The target here is an S100 calcium-binding protein from rat, a member of a family of small proteins that sense calcium. Its sequence, as modelled, is:
MAQNLTSTEQEIMELLMILQEFSVKKIDKLDVQEVKRLFREELPNFLKAMDEATKNKILNDKGKEMPFDEIWDMIGRMALEYRKKNSNALKD

The starting binder is an 81-residue minibinder:
SSEAREAFQEGFFELTDLLKQIDAQGPNASDELIDAFAAAYRFLRRSEQAEKYGPRIDAILERVREDAGEDVYREILRRAA

The predicted pose of the binder on its target:
């Protein structure tokens, strides 16, 4: 092997494996139904923490397909929002 | 090992790429695609990482049943046995 991945890089590749699992119809993107399946099946707690407008954009039939880079951005934002809400709850 | 984890990841990506090709051909998926999918599936299911990822590997195979039908699905299982 030319190089070994760090533990963190391995975890990132495992996330990519999951995105690839849901990506069937197109290369490196998810169609509308695949986006819904990904978020409902794999990220329900993150999705629940998003505002209703954002949830509706992801889950309704008028949503659009998303390339992987857009999904990465969304997952990052969702993780930060989830942490913010749970951090506030713990302080209370 | 690190080499085993990387080989597993490469096989997993290969399996998902093959799923795309089988989906495009549907029930008429070629013998070559079925062979390649069965070989990749067999490799992945026999890996140490299948303890953690077996359900996902099987979900990909179930997607073949949904997209290409029962005959393709059963033939993959027969060849992967």
């Amino acid at each position: 092997m030319a190089q070994n991945l760090t533990s963190t890089e391995q975890e990132i590749m495992e996330l990519l494996m999951i995105l690839q699992e849901f990506s069937v119809k197109k290369i490196d993107k998810l169609d509308v139904q695949e986006v819904k399946r990904l978020f409902r099946e794999e990220l329900p707690n993150f999705l629940k923490a998003m505002d209703e407008a954002t949830k509706n954009k992801i889950l309704n039939d008028k949503g659009k397909e998303m390339p992987f880079d857009e999904i990465w951005d969304m997952i990052g934002r969702m993780a930060l929002e989830y942490r913010k809400k749970n951090s506030n709850a713990l302080k209370d | 090992s690190s080499e085993a984890r990387e080989a597993f990841q490469e096989g997993f990506f290969e399996l998902t790429d093959l799923l795309k090709q089988i989906d495009a051909q549907g029930p008429n998926a070629s013998d070559e695609l079925i062979d390649a999918f069965a070989a990749a599936y067999r490799f992945l299911r026999r890996s140490e990482q299948a303890e953690k990822y077996g359900p996902r590997i099987d979900a990909i195979l179930e997607r073949v049943r949904e997209d290409a039908g029962e005959d393709v699905y059963r033939e993959i299982l027969r060849r992967a046995a």

The structures and the binding outcomes below are all computed, not measured, so any of them could be wrong.

In the starting model, the binder lays two helices, its first and third, against the target. Most of the contact is with the target's first helix, from Q10 to F22, and the loop that follows it, S23 to K26. The binder's F12 and F13 sit on the greasy part of that helix: F13 rests against the target's M13, L16, M17 and Q20, and F12 against M17 and E21. Further along the binder's first helix, L19 touches the target's V24, K20 hydrogen-bonds to S23 and to the backbone of S23 and K26, and D23 forms a salt bridge with K25. Near the start of the same helix, R5 pairs with the target's E14 and Q9 hydrogen-bonds to Q10. From the third helix, K52 and Y53 both reach E14, R56 pairs with E21 and E42, I60 lies against E21, and R63 sits close to the target's R37, which carries the same charge.

The first trial makes one replacement, A to K at position 59, on the binder's third helix. Under this variant, interaction with the target is predicted to be essentially unaffected, and the baseline stays. A59 makes only slight contact with the target's E21, while K59 forms salt bridges with E21, E41 and E42. The added pairing may count for little because R56 already serves E21 and E42.

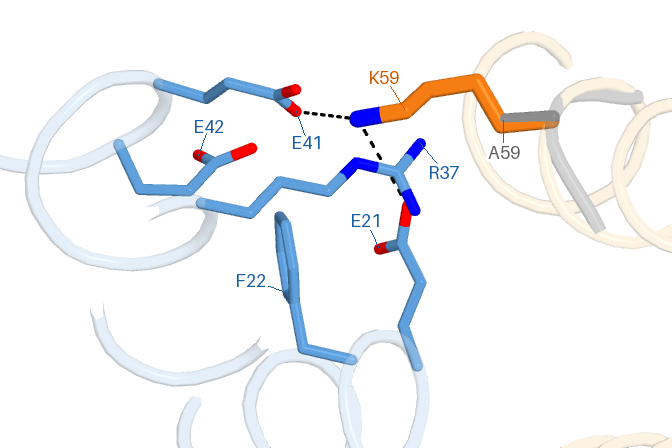
A to K at position 59, with the old side chain in gray, the new one in orange and the target's E21, F22, R37, E41 and E42 in blue. Only one of the repeated predictions is pictured each time, with dashes for its possible hydrogen bonds; only those that persist from model to model count as bonds in the text.

The next trial joins F to M at position 13 with D to W at position 23, both on the first helix. Following these replacements, the binder is predicted to bind the target far more weakly, so neither is kept. F13 covers the target's M13, L16, M17 and Q20, and D23 pairs with K25. The modelling finds no trustworthy placement for the new side chains. Losing the negative charge beside K25 probably hurts, but the two changes can't be separated here.

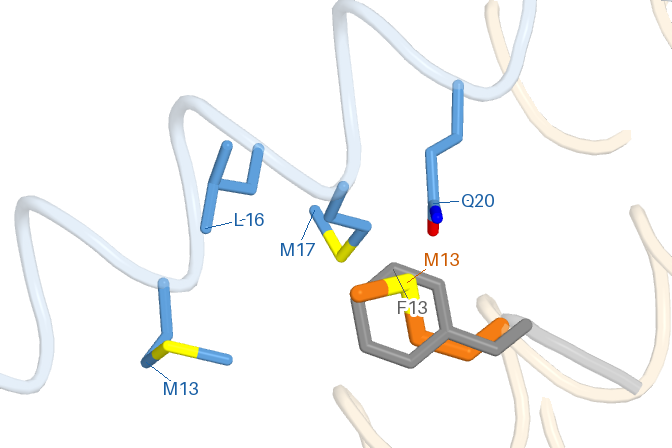
F to M at position 13, near the target's M13, L16, M17 and Q20.

Another trial on the first helix combines K to L at position 20 and D to K at position 23. Judged against the running best, this variant's predicted hold on the target is looser, and the baseline stands. K20 hydrogen-bonds to the target's S23 and to the loop backbone, while D23 pairs with K25. Leucine can't make those hydrogen bonds, and a lysine at 23 would put like charge near K25. Either could explain the loss, though the new side chains have no reliable modelled position.

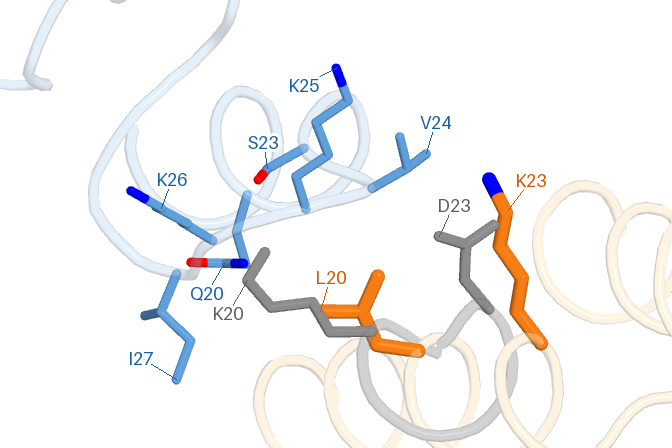
K to L at position 20 and D to K at position 23, near the target's Q20, S23, V24, K25, K26 and I27.

Now F to L at position 13 comes together with K to V at position 20. According to the prediction, the variant binds the target far worse than the running best, and it is dropped. Leucine is greasy but smaller than phenylalanine and not aromatic, and valine lacks the charged, hydrogen-bonding end of K20. The likely reading is that F13's contacts, K20's contacts or both are missed. Again, the model can't place the replacements with confidence.

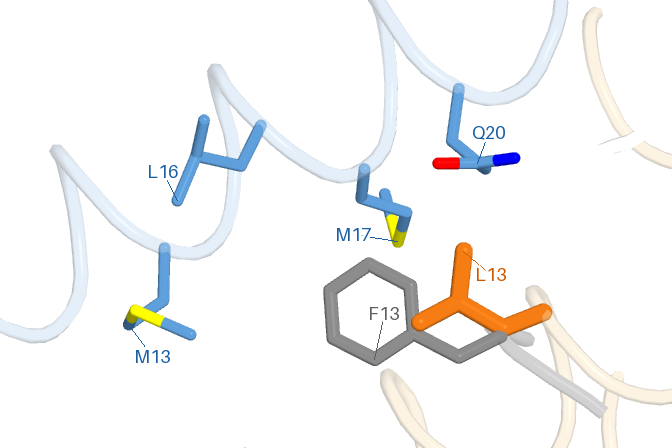
F to L at position 13, near the target's M13, L16, M17 and Q20.

At the start of the first helix, E to F at position 6 is paired with Q to E at position 9. Under this double variant, interaction with the target is predicted to be favoured, and it becomes the new baseline. E6 only grazes the target's Q3, N4, L5 and Q10, whereas F6 rests against A2, a small nonpolar residue that suits a greasy partner. Q9 gives up its hydrogen bond to Q10 and its packing on M17, and E9 makes only slight contact with M13 and M17. Elsewhere, the binder's E66 gains a salt bridge with R37 and R5 loses its packing on Q10. The contacts hint that F6 helps, but nothing here isolates it from E9.

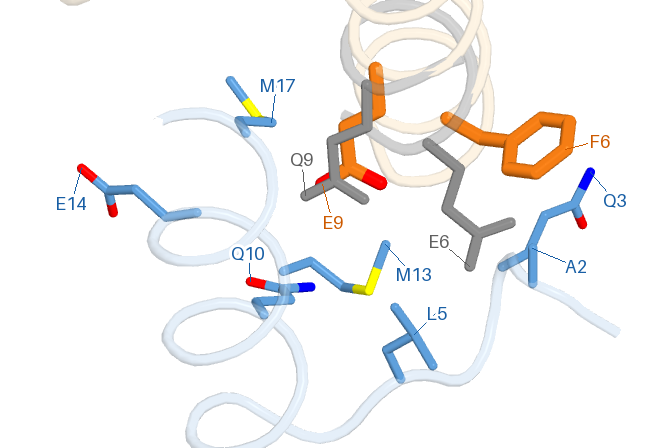
Q to E at position 9 and E to F at position 6, near the target's A2, Q3, L5, Q10, M13, E14 and M17.

Position 9 changes again, E to W, alongside S to N at position 2. Following this pair, the binder is predicted to bind the target far more weakly, and the baseline is unchanged. Both original residues make only slight contact, S2 with the target's Q3 and E9 with M13 and M17, so little is lost on paper. Tryptophan is much larger than glutamate and may not fit, but the model offers no dependable pose to confirm that.

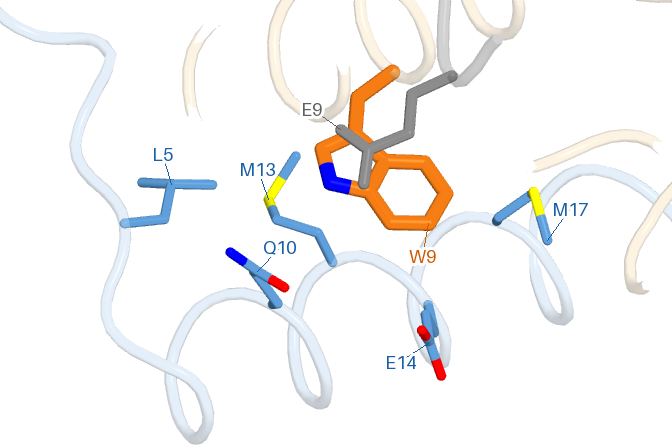
E to W at position 9, near the target's L5, Q10, M13, E14 and M17.

Next, L to N at position 19 on the first helix joins R to N at position 56 on the third. Judged against the running best, this variant's predicted hold on the target is far looser, and it is not carried forward. L19 lies on the target's V24; R56 lies on I18 and pairs with E21 and E42. Asparagine is polar where L19 is greasy, and neutral where R56 is charged, so both changes plausibly cost something. Their shares are unknown, and the new residues aren't placed reliably.

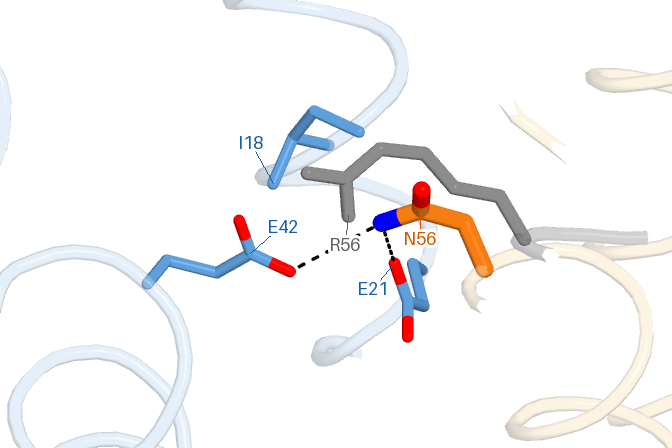
R to N at position 56, near the target's I18, E21 and E42.

A to K at position 59 returns, now on the updated baseline. According to the prediction, this variant binds the target about as well as the running best, so the baseline remains. K59 again pairs with the target's E21, E41 and E42, and also packs against E21. Meanwhile, R63 loses its contact with V24. As R56 already pairs with two of those acids, the extra lysine may be largely redundant.

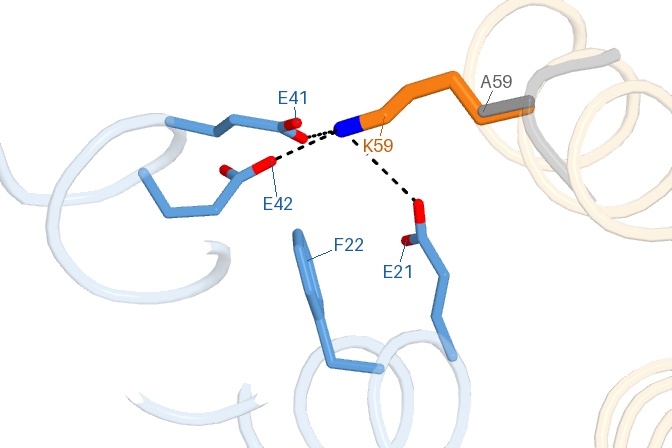
A to K at position 59 on the updated baseline, near the target's E21, F22, E41 and E42.

On the third helix, Y to H at position 53 is tried alone. Under the Y53H variant, interaction with the target is predicted to be strongly disfavoured, and tyrosine stays. Y53 hydrogen-bonds to the target's E14 and lies against E14 and M17. Histidine is aromatic too, but smaller and more polar, so it probably covers M17 less well. The model doesn't give it a convincing position.

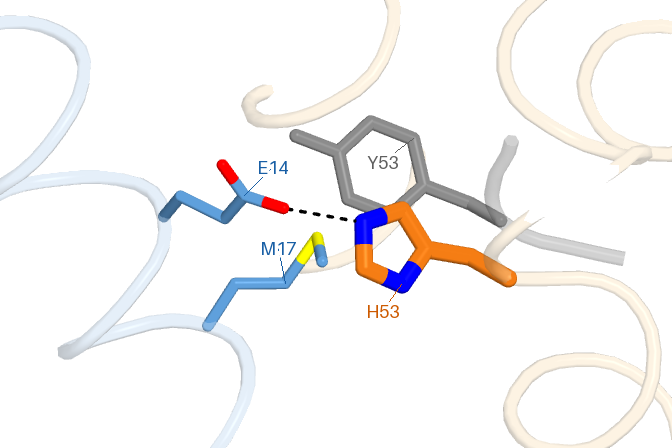
Y to H at position 53, near the target's E14 and M17.

The same position then goes from Y to W, again alone. Following Y53W, the binder is predicted to bind the target more strongly, and W53 joins the baseline. The hydrogen bond to E14 disappears, but W53 lies against E14, M17 and also I18. A larger aromatic surface over nonpolar side chains probably outweighs the lost hydrogen bond. Around it, R5 regains contact with Q10, E9 packs on M17 and R56 on E21, while R63 loses its packing on R37 and E66 its salt bridge with R37.

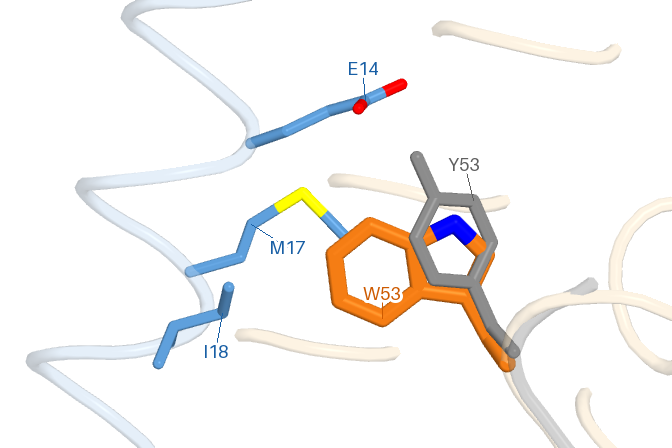
Y to W at position 53, near the target's E14, M17 and I18.

Back on the first helix, F to Y at position 6 comes with E to Q at position 9. Judged against the running best, this variant's predicted hold on the target is neither clearly firmer nor looser, and the baseline is kept. F6 rests on the target's A2, while Y6 only brushes M1. Q9 packs on M17 just as E9 does. The similar contact at position 9 fits the flat result, but the pair could also hide small opposing effects.

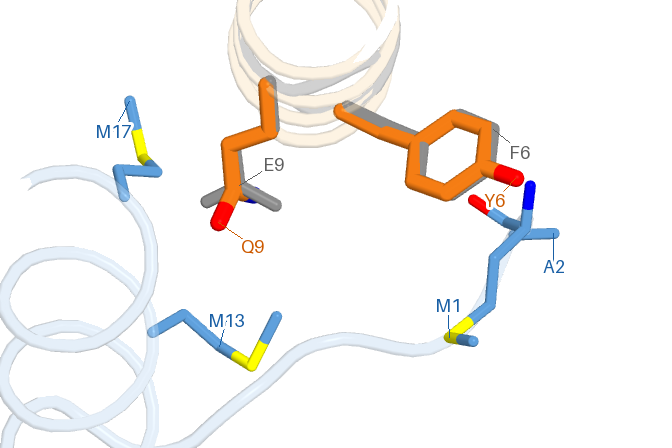
E to Q at position 9 and F to Y at position 6, near the target's M1, A2, M13 and M17.

Two more replacements arrive together: E to Y at position 9 and A to P at position 59. According to the prediction, this variant binds the target far worse than the running best, so both are discarded. E9 packs on M17, and A59 hardly meets E21. Proline commonly disrupts helices, and position 59 lies within one, so damage to the binder's own fold is a plausible cause. The bulk of Y9 may matter too, and no reliable pose separates them.

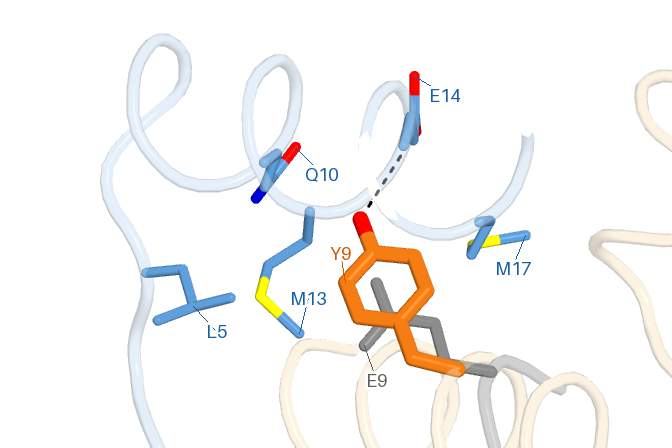
E to Y at position 9, near the target's L5, Q10, M13, E14 and M17.

R to E at position 63, on the third helix, is a single replacement. Under the R63E variant, interaction with the target is predicted to be strongly disfavoured, and arginine stays. R63 packs on the target's V24 but sits near the like-charged R37. By charge alone, glutamate should suit R37 better, so the contacts don't explain this result, and the new side chain has no reliable pose.

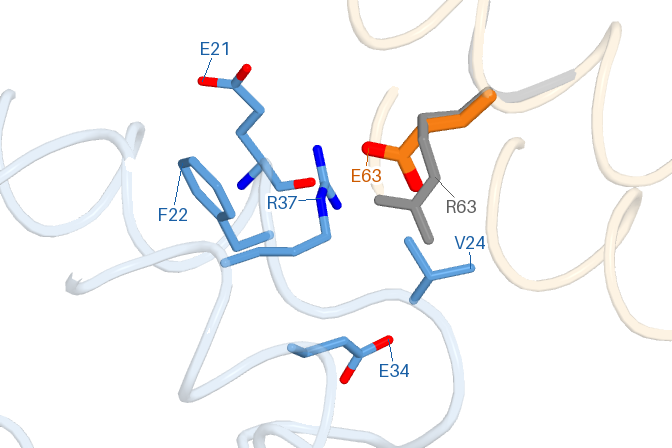
R to E at position 63, laid onto the earlier design's pose, near the target's E21, F22, V24, E34 and R37.

F to V at position 8 is next, with D to W at position 23 beside it on the first helix. Following this pair, the binder is predicted to bind the target far more weakly, and the baseline holds. F8 lies on the target's M17, and D23 packs on V24 and K25 while pairing with K25. Valine offers less greasy surface, and tryptophan has no charge to offer K25. Either loss could contribute, though the replacements' positions remain uncertain.

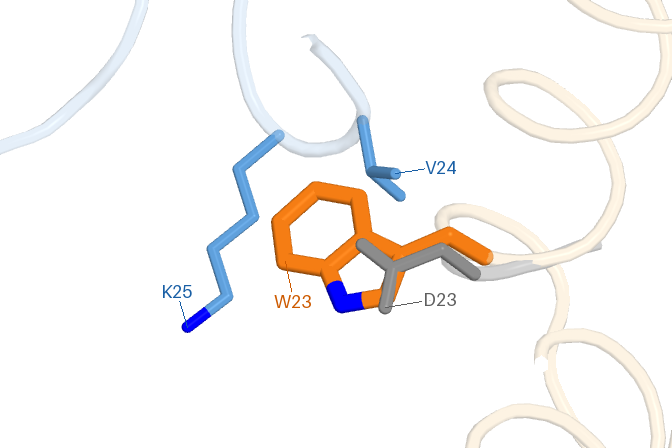
D to W at position 23, near the target's V24 and K25.

The next trial combines L to M at position 19 with K to E at position 52, on the first and third helices. Judged against the running best, this variant's predicted hold on the target is firmer, and both replacements enter the baseline. M19 keeps the contact with V24, as one flexible greasy side chain stands in for another. E52 is harder to read: K52 forms a salt bridge with the target's E14, and E52 puts like charge there instead. The contacts don't account for the gain, and neither replacement can claim it.

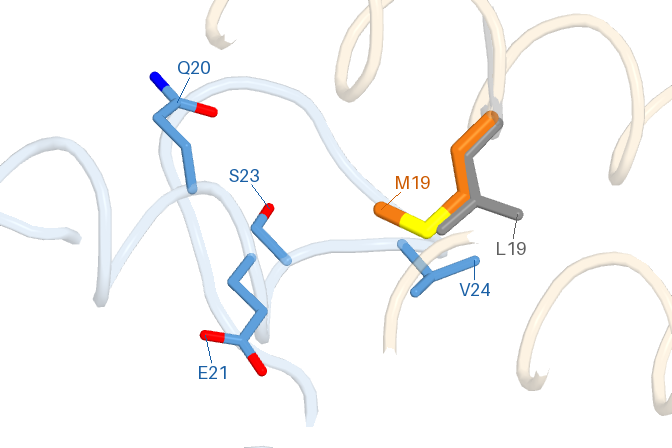
L to M at position 19, near the target's Q20, E21, S23 and V24.

A to K at position 59 is tried once more, on this newer baseline. According to the prediction, the variant binds the target no differently, to any clear degree, from the running best, and alanine stays. K59 makes the same salt bridges with the target's E21, E41 and E42. With R56 still pairing with E21 and E42, the added charge again seems to bring little.

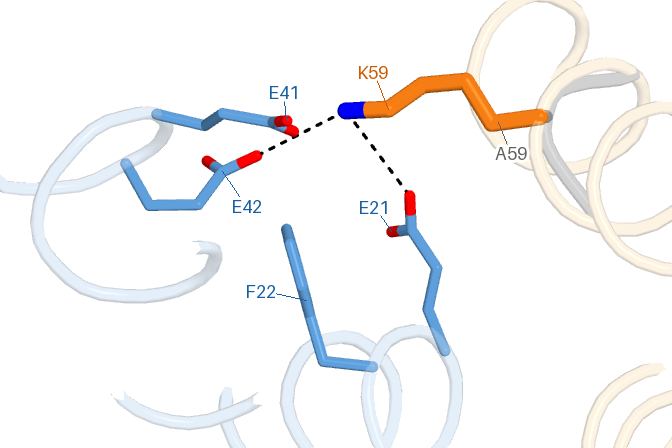
A to K at position 59 on the newer baseline, near the target's E21, F22, E41 and E42.

E to M at position 3 now accompanies R to Y at position 63. Under this double variant, interaction with the target is predicted to be strongly disfavoured, and the baseline stands. On paper the contacts look good: M3 packs on the target's A2, Y63 packs on E21, V24 and R37 and hydrogen-bonds to R37, and the binder's D67 gains a salt bridge with K25. Against that, R63's hydrogen bond to the backbone of E21 is gone, and D23 no longer packs on K25. These losses seem too small to explain so large a drop.

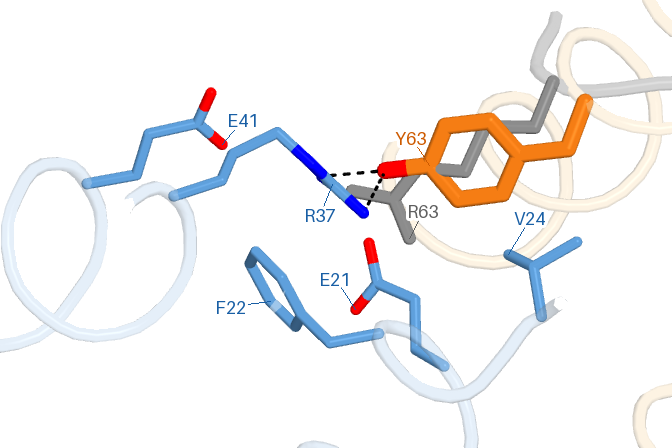
R to Y at position 63, near the target's E21, F22, V24, R37 and E41.

F to D at position 6 is joined by F to M at position 13, both on the first helix. Following these replacements, the binder is predicted to bind the target more weakly, and neither is kept. D6 barely meets A2, where F6 rests against it. M13 still packs on the target's L16, M17 and Q20 but loses the target's own M13. Less greasy contact at both positions is a likely reason, with the shares unresolved.

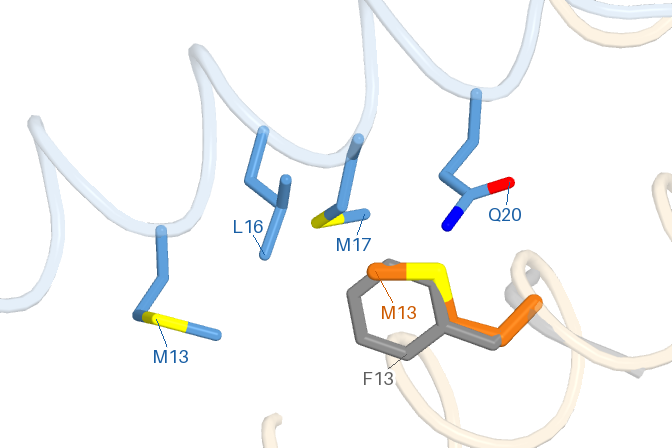
F to M at position 13, near the target's M13, L16, M17 and Q20.

The best design overall is therefore the baseline carrying E6F, Q9E, L19M, K52E and Y53W, predicted to bind far better than the starting design:
SSEARFAFEEGFFELTDLMKQIDAQGPNASDELIDAFAAAYRFLRRSEQAEEWGPRIDAILERVREDAGEDVYREILRRAA

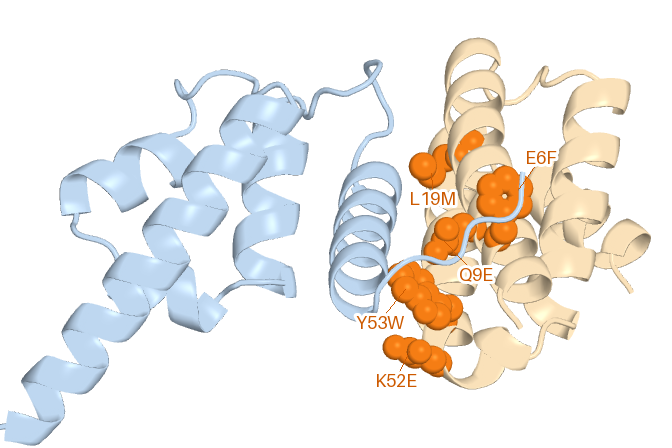
The whole final complex, with the target in pale blue, the binder in pale orange and the side chains that differ from the start as orange spheres.

Taken together, the predictions favor a binder that covers the greasy face of the target's first helix and also satisfies the charged and polar groups around it. The clearest evidence is at position 53, where single replacements isolate the effect: a large aromatic is favored over E14, M17 and I18, tryptophan ahead of tyrosine, with histidine far behind. Position 13 appears to want phenylalanine, since leucine and methionine appear only in weakened variants, though always with a partner change. F8 and F12 add to the same greasy patch; F12 is never varied, and F8 only in company.

At the loop, the predictions favor keeping K20 for its hydrogen bonds and D23 for its salt bridge with K25, although no trial tests either alone. Position 19 suits a greasy side chain against V24, leucine or methionine, and R56 looks valuable between E21 and E42. R63 is worth keeping: glutamate alone is predicted to be very damaging there, even though the nearby R37 would seem to invite it.

Near the start of the first helix, an aromatic at position 6 seems compatible with good predicted binding, while position 9 tolerates glutamate or glutamine but may not accept tryptophan or tyrosine. Extra lysine at position 59 brings no clear gain on any of three baselines, a reminder that more salt bridges in a model need not mean stronger predicted binding. Proline there is best avoided, and the benefit of E52 beside E14 remains unexplained.